# Designing a minibinder against a T9SS type A sorting domain protein

The target is a T9SS type A sorting domain-containing protein from Flavobacteriaceae, and the sequence here may be just one domain of it. The site spans several strands and two adjoining loops.

Target sequence: NHVINPSTQTNIEGLSIYPNPVNNQRTFINIASKLSLIKNIEVFDVLGKRVFTTVLSGKELNISNLRKGVYILRITENNISESRKLVIK

Starting minibinder, 86 residues: ESLIKALKKLLKKAANAGDNAMVKFMKVTARVADYLTDSEKEELLKFAANPDDDDGDDDDGDDGDIDDLIEDFEKNLPAYLAAKKQ

Backbone model:
Amino acid sequence: NHVINPSTQTNIEGLSIYPNPVNNQRTFINIASKLSLIKNIEVFDVLGKRVFTTVLSGKELNISNLRKGVYILRITENNISESRKLVIK
Amino acid sequence: ESLIKALKKLLKKAANAGDNAMVKFMKVTARVADYLTDSEKEELLKFAANPDDDDGDDDDGDDGDIDDLIEDFEKNLPAYLAAKKQ
Repeated sequence: NHVINPSTQTNIEGLSIYPNPVNNQRTFINIASKLSLIKNIEVFDVLGKRVFTTVLSGKELNISNLRKGVYILRITENNISESRKLVIK
Repeated sequence: ESLIKALKKLLKKAANAGDNAMVKFMKVTARVADYLTDSEKEELLKFAANPDDDDGDDDDGDDGDIDDLIEDFEKNLPAYLAAKKQ
């Protein structure tokens, strides 16, 4: 049997990133979701430059390479993408 | 009327409007980033972190939707770029 395609699903249920804002002294932030599946993470600065990308099988995103500033995270889980603003102070 | 000033105005509006507006701003900025000097890029990145730290020059008459402001920015972009070549 073919699985019913949930054509209206446009978000990652329960998606949260924390802490946000995050202190520049921290090495990691958490990215959590209800399904807790493997996620593709793309990190952009506000100029649109993709500063890195990674695959998370756990919750912790390493931010030690990012200086203070504002970034956009594009997070993809189960072929559904959402964006979040990340603030590093 | 300068490019960096126009981008700061957009960024301030996008920062106050939420995550999707920031994505729209980022996409606009990516298309014009090559026209910014490294100093202007640094200025914009620092402004993004503290948009409310501007000199208090608040333009209350511009409460437009981020989509409308981006459209206006794009219409004026040739003028901004022409001014930079001087």

At the start, binder helix 2 lies against target strand residues F44, I72, R84 and K85 and reaches the D45–G48 loop. Helix 3 meets that same loop, along with target R67 and V70. All structures and effects described here come from computation, not from experiment.

Every change is in the binder, and each round is compared with the parent sequence, meaning the best design up to that point.

## Round 1: L36V/E42R/A48L

Binder loop residue L36 has no stable contact. On helix 3, E42 forms a salt bridge with target R67, and A48 sits against target V46 and V70. Predicted binding by this variant falls far behind the parent's.

No reliable bound structure emerges. Charge repulsion at position 42 and crowding at 48 are both plausible causes.

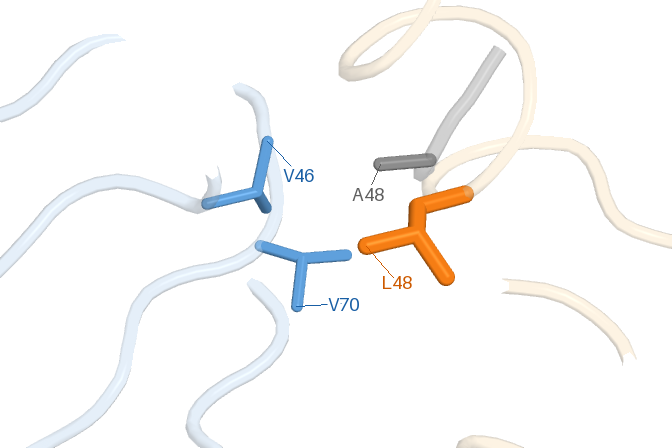
A48L, with the old side chain in gray, the new one in orange, and target V46 and V70 in blue. Dashes in these pictures mark polar contacts in a single prediction; the text follows the consensus of the predictions, so the two can differ.

## Round 2: M22L/A30S/K85L

On helix 2, M22 rests on target I72 and A30 grazes target L47 and G48. The binder's own K85, on helix 4, makes no lasting contact. With these changes in place, modelled binding is stronger, and the variant becomes the parent sequence.

L22 keeps target I72 and adds target K85, while the other two positions gain nothing. Branched leucine may fit the strand surface better, although its effect is not isolated.

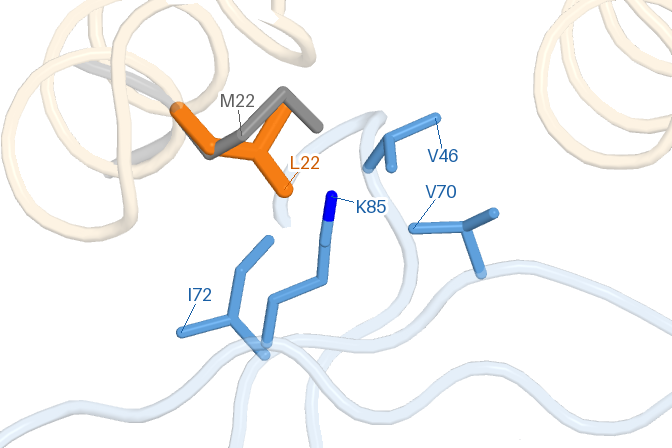
M22L beside target V46, V70, I72 and K85.

## Round 3: S30Y/L45F/A49M

Binder S30 brushes target L47 and G48. On helix 3, L45 lies against target D45 and L47, and A49 just reaches target G69 and V70. Should these changes be made, recognition is expected to deteriorate.

The larger side chains touch more: Y30 meets target G48, F45 adds target V46 and R67, and M49 contacts target G69, V87 and K89. However, binder A15 loses its backbone hydrogen bond to target K85, suggesting that the bulk shifts the binder.

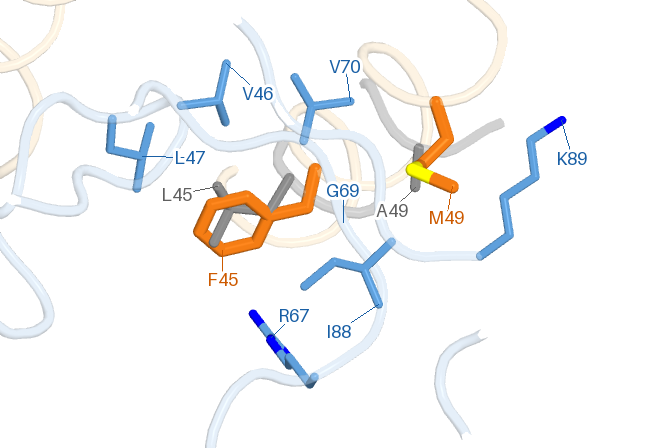
L45F/A49M near target V46, L47, R67, G69 and K89.

## Round 4: L22H/K41I

Binder L22 contacts target I72 and K85, and K41 on helix 3 leans on target L47. According to the prediction, this pair makes the binder much worse at holding the target.

The variant cannot be placed with confidence. One possible cost is burying polar histidine against hydrophobic target I72.

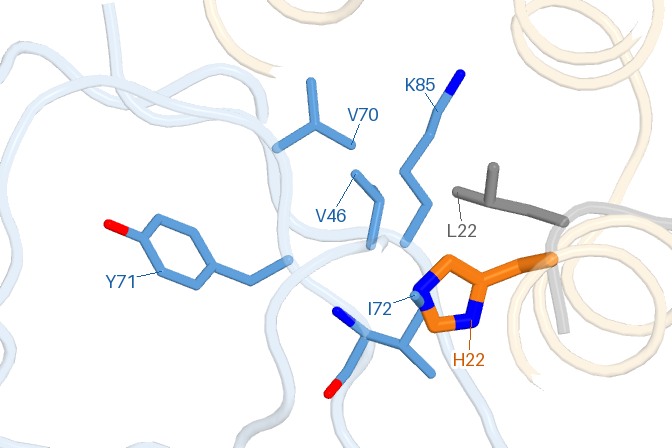
L22H laid onto the parent's pose, near target V70, I72 and K85.

## Round 5: D19L/L44Q/A49G

D19 on helix 2 touches target R84 and K85, hydrogen-bonding to the latter's backbone. On helix 3, L44 contacts target L47 and A49 skims target G69 and V70. Computed binding trails that of the parent sequence.

L19 touches target S83 and R84 but cannot make the side-chain hydrogen bond, Q44 leaves target L47, and G49 remains marginal. These losses probably outweigh a new bond from binder T29 to the target V46 backbone.

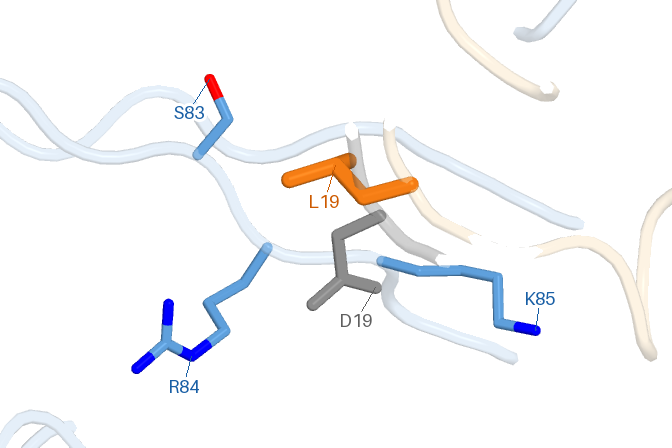
D19L beside target S83, R84 and K85.

## Round 6: K9R/T29S

K9 on helix 1 has no stable contact, while T29 on helix 2 rests against target L47. With K9R/T29S in place, predicted binding is much stronger, and both changes carry forward.

S29 keeps target L47 and hydrogen-bonds to the target V46 backbone, whereas R9 stays uninvolved. Serine is therefore the likelier contributor, perhaps because its hydroxyl orients more easily without threonine's methyl group.

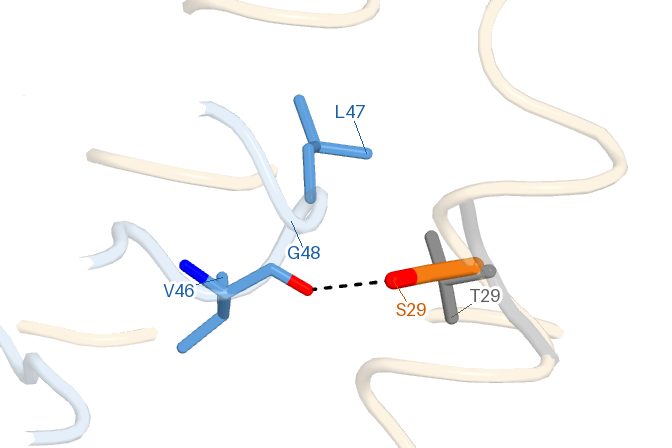
T29S at target V46, L47 and G48.

## Round 7: L11T/D19N/A48F

L11 on helix 1 contacts target V46, binder D19 engages target R84 and the K85 backbone, and binder A48 meets target V46 and V70. With these changes, recognition is expected to deteriorate sharply.

T11 loses its contact, N19 keeps the hydrogen bond, and F48 has the same partners as alanine. Lost hydrophobic cover on target V46, or crowding by the ring, could be responsible.

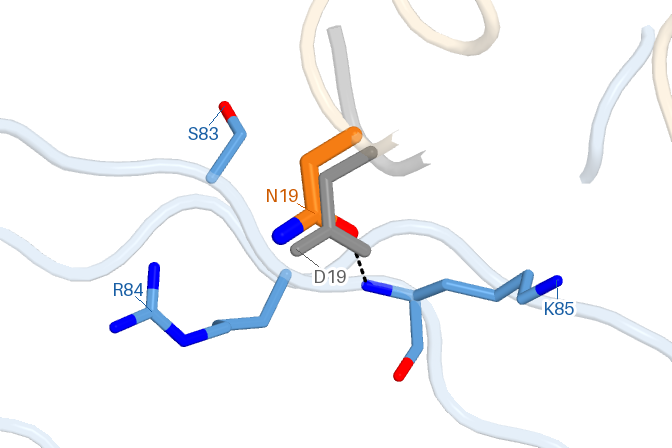
D19N beside target S83, R84 and K85.

## Round 8: V23I/M26A

On helix 2, V23 lightly touches target I72 and S83, while M26 nestles against target F44, G48 and I72. The prediction is that this pair leaves the binder far worse at holding the target.

I23 makes firmer contact, but A26 loses target F44 and only skims its surroundings. Methionine's long, flexible side chain probably fills space that alanine leaves empty.

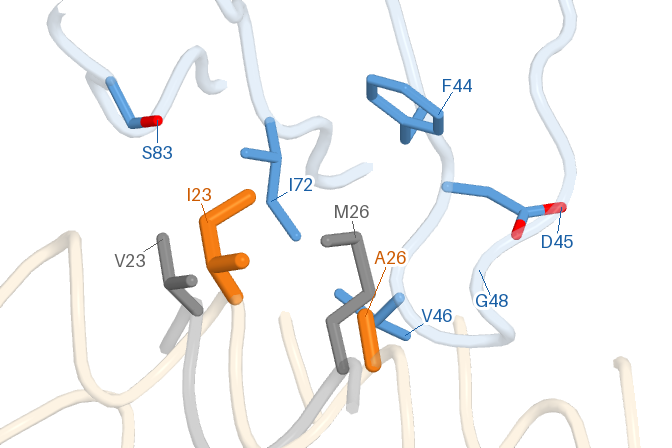
V23I/M26A near target F44, G48, I72 and S83.

## Round 9: A33L/L36M/A48G

A33 on helix 2 and loop residue L36 both graze target L47, and binder A48 contacts target V46 and V70. Modelled binding falls short of the parent's.

L33 settles on target L47, M36 stays peripheral, and binder G48 scarcely reaches target V70. Binder L22 and A49 gain target V70 and K68, respectively, but binder S29 and L44 come off target L47. Glycine may both leave a gap and loosen helix 3.

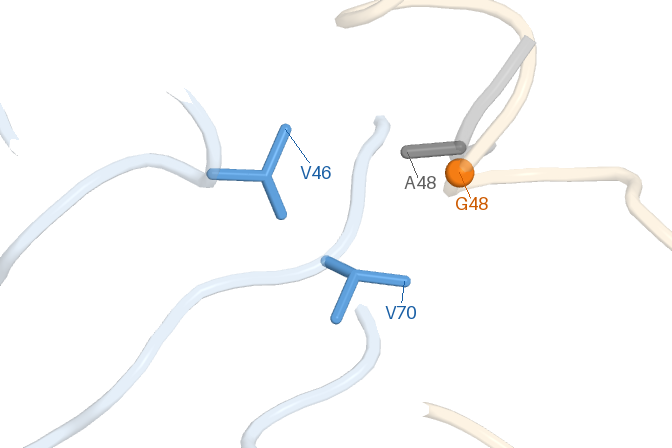
A48G opposite target V46 and V70.

## Round 10: F25H/M26K/E42D

F25 on helix 2 covers target V46, binder M26 meets target F44, G48 and I72, and binder E42 pairs with target R67. With these changes in place, computed binding is much weaker.

H25 retains only a light touch, the shorter D42 loses the salt bridge, and binder S29 loses its hydrogen bond. K26 keeps methionine's partners but brings a positive charge near target R74. Any of these could contribute.

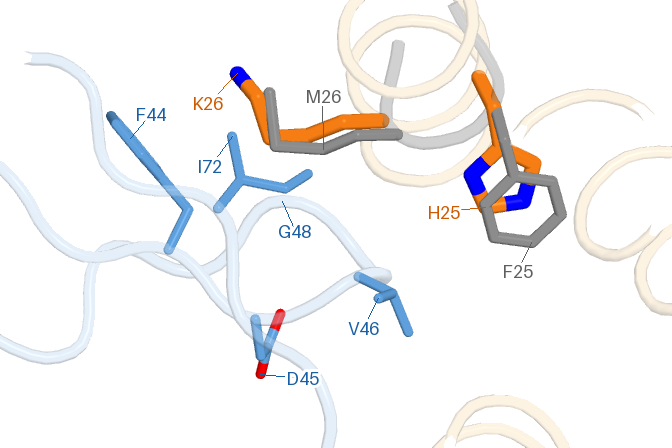
F25H/M26K near target F44, V46, G48 and I72.

## Round 11: F25H/K41R

In the parent sequence, F25 lies on target V46 and K41 on target L47. Should both changes be made, recognition is predicted to worsen greatly.

H25 hydrogen-bonds to the target V46 backbone, and R41 adds a salt bridge to target D45 and contact with target K49. Meanwhile, binder S29 loses its bond to that backbone and binder A48 loses target V70. The new polar contacts seem poor replacements.

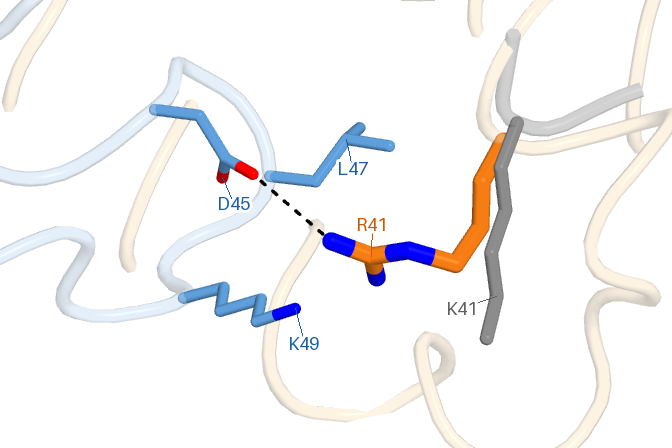
K41R beside target D45, L47 and K49.

## Round 12: D19N/S30K

Binder D19 engages target R84 and the K85 backbone, while binder S30 brushes target L47 and G48. According to the prediction, the pair makes the binder no better or worse at holding the target, so the parent sequence stays.

N19 preserves both interactions, and K30 rests on target G48. Hydrogen bonding may matter more than charge at position 19, which points toward L11T or A48F as the problem in round 7.

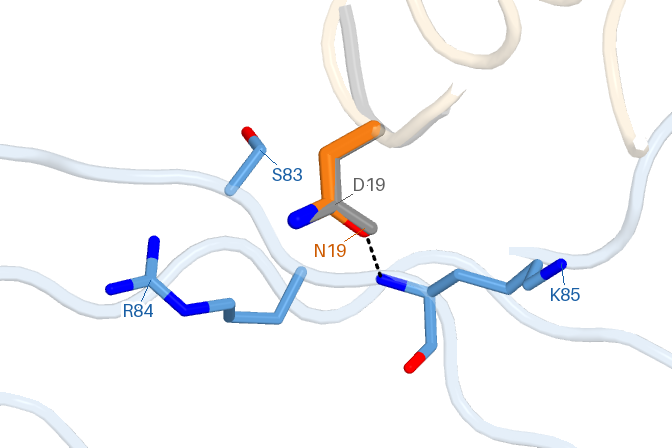
D19N facing target S83, R84 and K85.

## Round 13: M26Y/E42R

Binder M26 sits against target F44, G48 and I72, and binder E42 bridges to target R67. Predicted binding lags far behind the parent's.

Y26 trades target F44 for V46, and R42 finds no stable partner. The rigid ring may fit less well than methionine, and arginine cannot supply the negative charge that complements target R67.

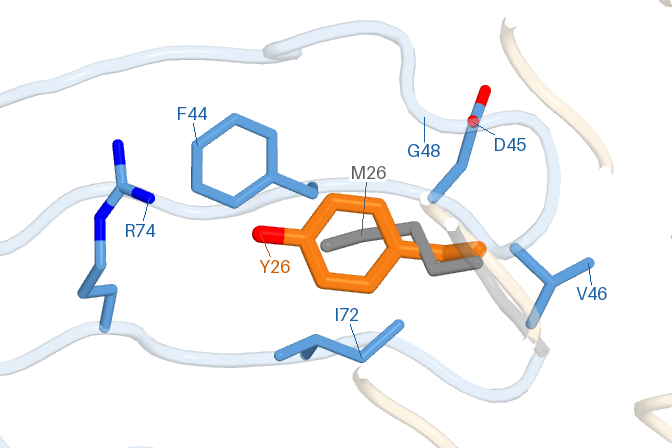
M26Y near target F44, V46, G48, I72 and R74.

## Round 14: S29L/L44E

Binder S29 and L44 both touch target L47, and S29 also bonds to the target V46 backbone. With S29L/L44E in place, modelled binding is far weaker.

There is no trustworthy pose to inspect. Chemically, the pair removes a hydrogen-bonding hydroxyl and puts a charge beside target L47, and either could be costly.

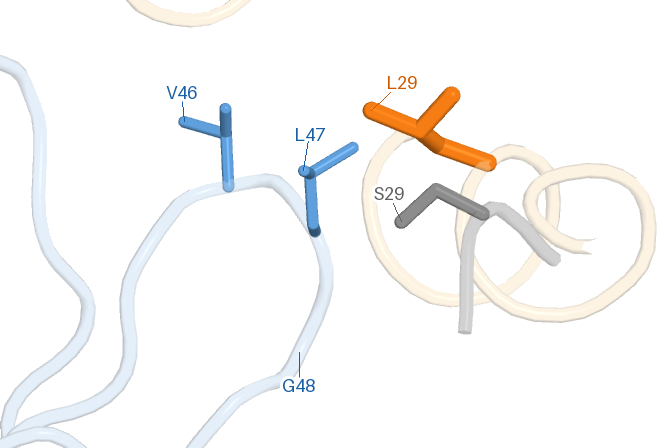
S29L at target V46, L47 and G48.

## Round 15: M26P/Q86K

Binder M26 contacts target F44, G48 and I72, while the binder's terminal Q86 has no steady partner. Should these changes be made, recognition is expected to decline steeply.

P26 touches only target V46, and K86 stays uninvolved. Binder V23 gains target I72, but binder D19 loses target R84 and its hydrogen bond. Proline probably distorts helix 2 as well as removing methionine's reach.

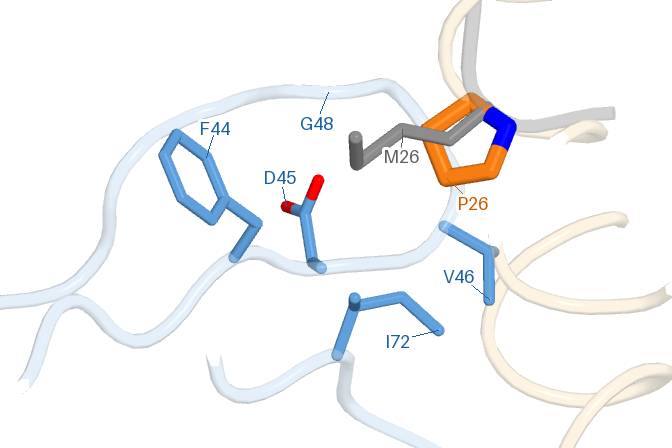
M26P near target F44, V46, G48 and I72.

## Round 16: F25H/L45N

Binder F25 covers target V46, and binder L45 lies against target D45 and L47. By the prediction, this pair makes the binder much worse at holding the target.

The bound arrangement is uncertain. Both changes put polar groups against a largely hydrophobic loop, where burying them is likely unfavorable.

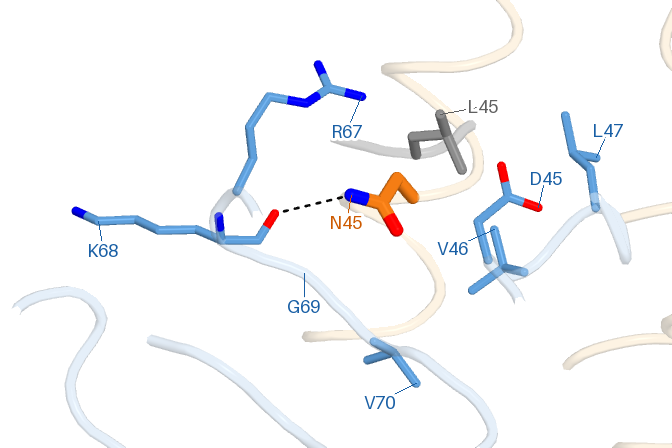
L45N near target D45, V46, L47 and R67.

## Round 17: S29E/A49V

Binder S29 bonds to the target V46 backbone and touches target L47, while binder A49 skims target K68 and G69. Computed binding falls far below that of the parent sequence.

E29 keeps target L47 but lacks the hydrogen bond, and V49 meets target G69. Binder L11 and F25 both lose target V46, suggesting that the larger side chains keep the loop from seating.

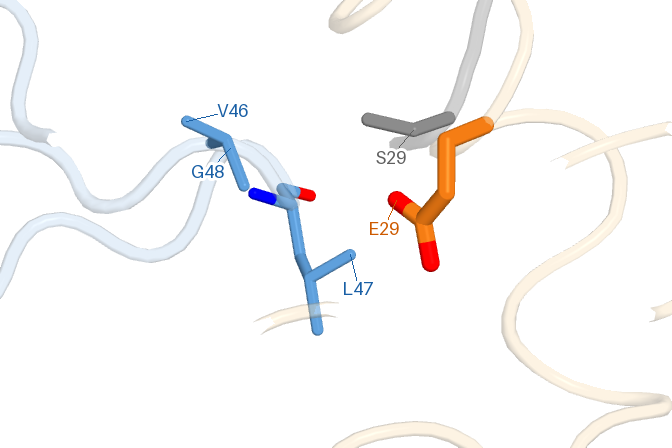
S29E at target V46, L47 and G48.

## Round 18: A15V/L44V

A15 on helix 1 makes a backbone hydrogen bond to target K85, and binder L44 rests on target L47. With A15V/L44V in place, predicted binding is stronger, and both changes are kept.

Each valine preserves the earlier interaction, so the contacts do not explain the gain.

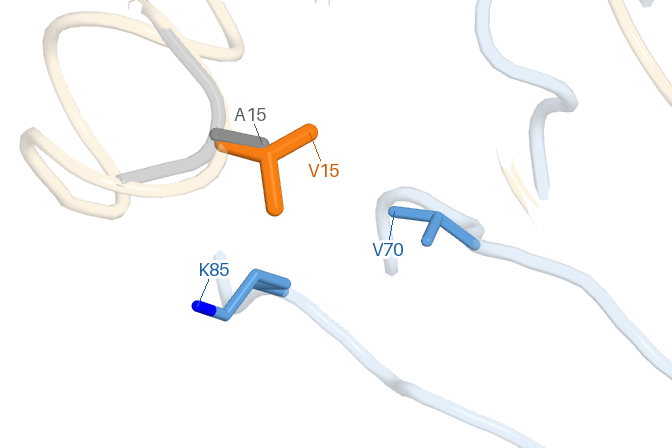
A15V near target V70 and K85.

## The resulting design

The best design overall carries K9R/A15V/M22L/T29S/A30S/L44V/K85L and is predicted to bind much more strongly than the start.

Final sequence: ESLIKALKRLLKKAVNAGDNALVKFMKVSSRVADYLTDSEKEEVLKFAANPDDDDGDDDDGDDGDIDDLIEDFEKNLPAYLAAKLQ

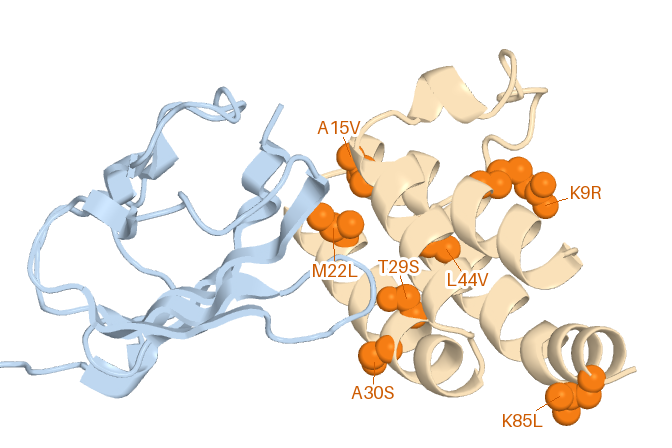
The final complex, with the target in pale blue, the binder in pale orange, and side chains that differ from the start as orange spheres.

## What this target wants from a binder

Because changes come in groups, preferences at single positions are inferences. The predictions favor hydrophobic cover around the target's V46/L47 loop, supplied by binder L11, F25, V44 and L45, with K41 alongside and a small alanine at 48 against target V70. On the target strands, they favor binder L22 against I72 and K85, and a flexible, uncharged M26 reaching F44 and I72.

The favored polar contacts are specific: serine at binder 29 for the target V46 backbone, aspartate or asparagine at 19 for the target K85 backbone, and glutamate at 42 for target R67. The backbone of binder 15 also bonds to target K85.

Designs fare worse in the predictions when they put polar residues at binder 11, 22, 25, 44 or 45, replace M26 or A48, put long side chains at 29, or shorten E42 or reverse its charge. Extra contacts are generally not worth disturbing this arrangement.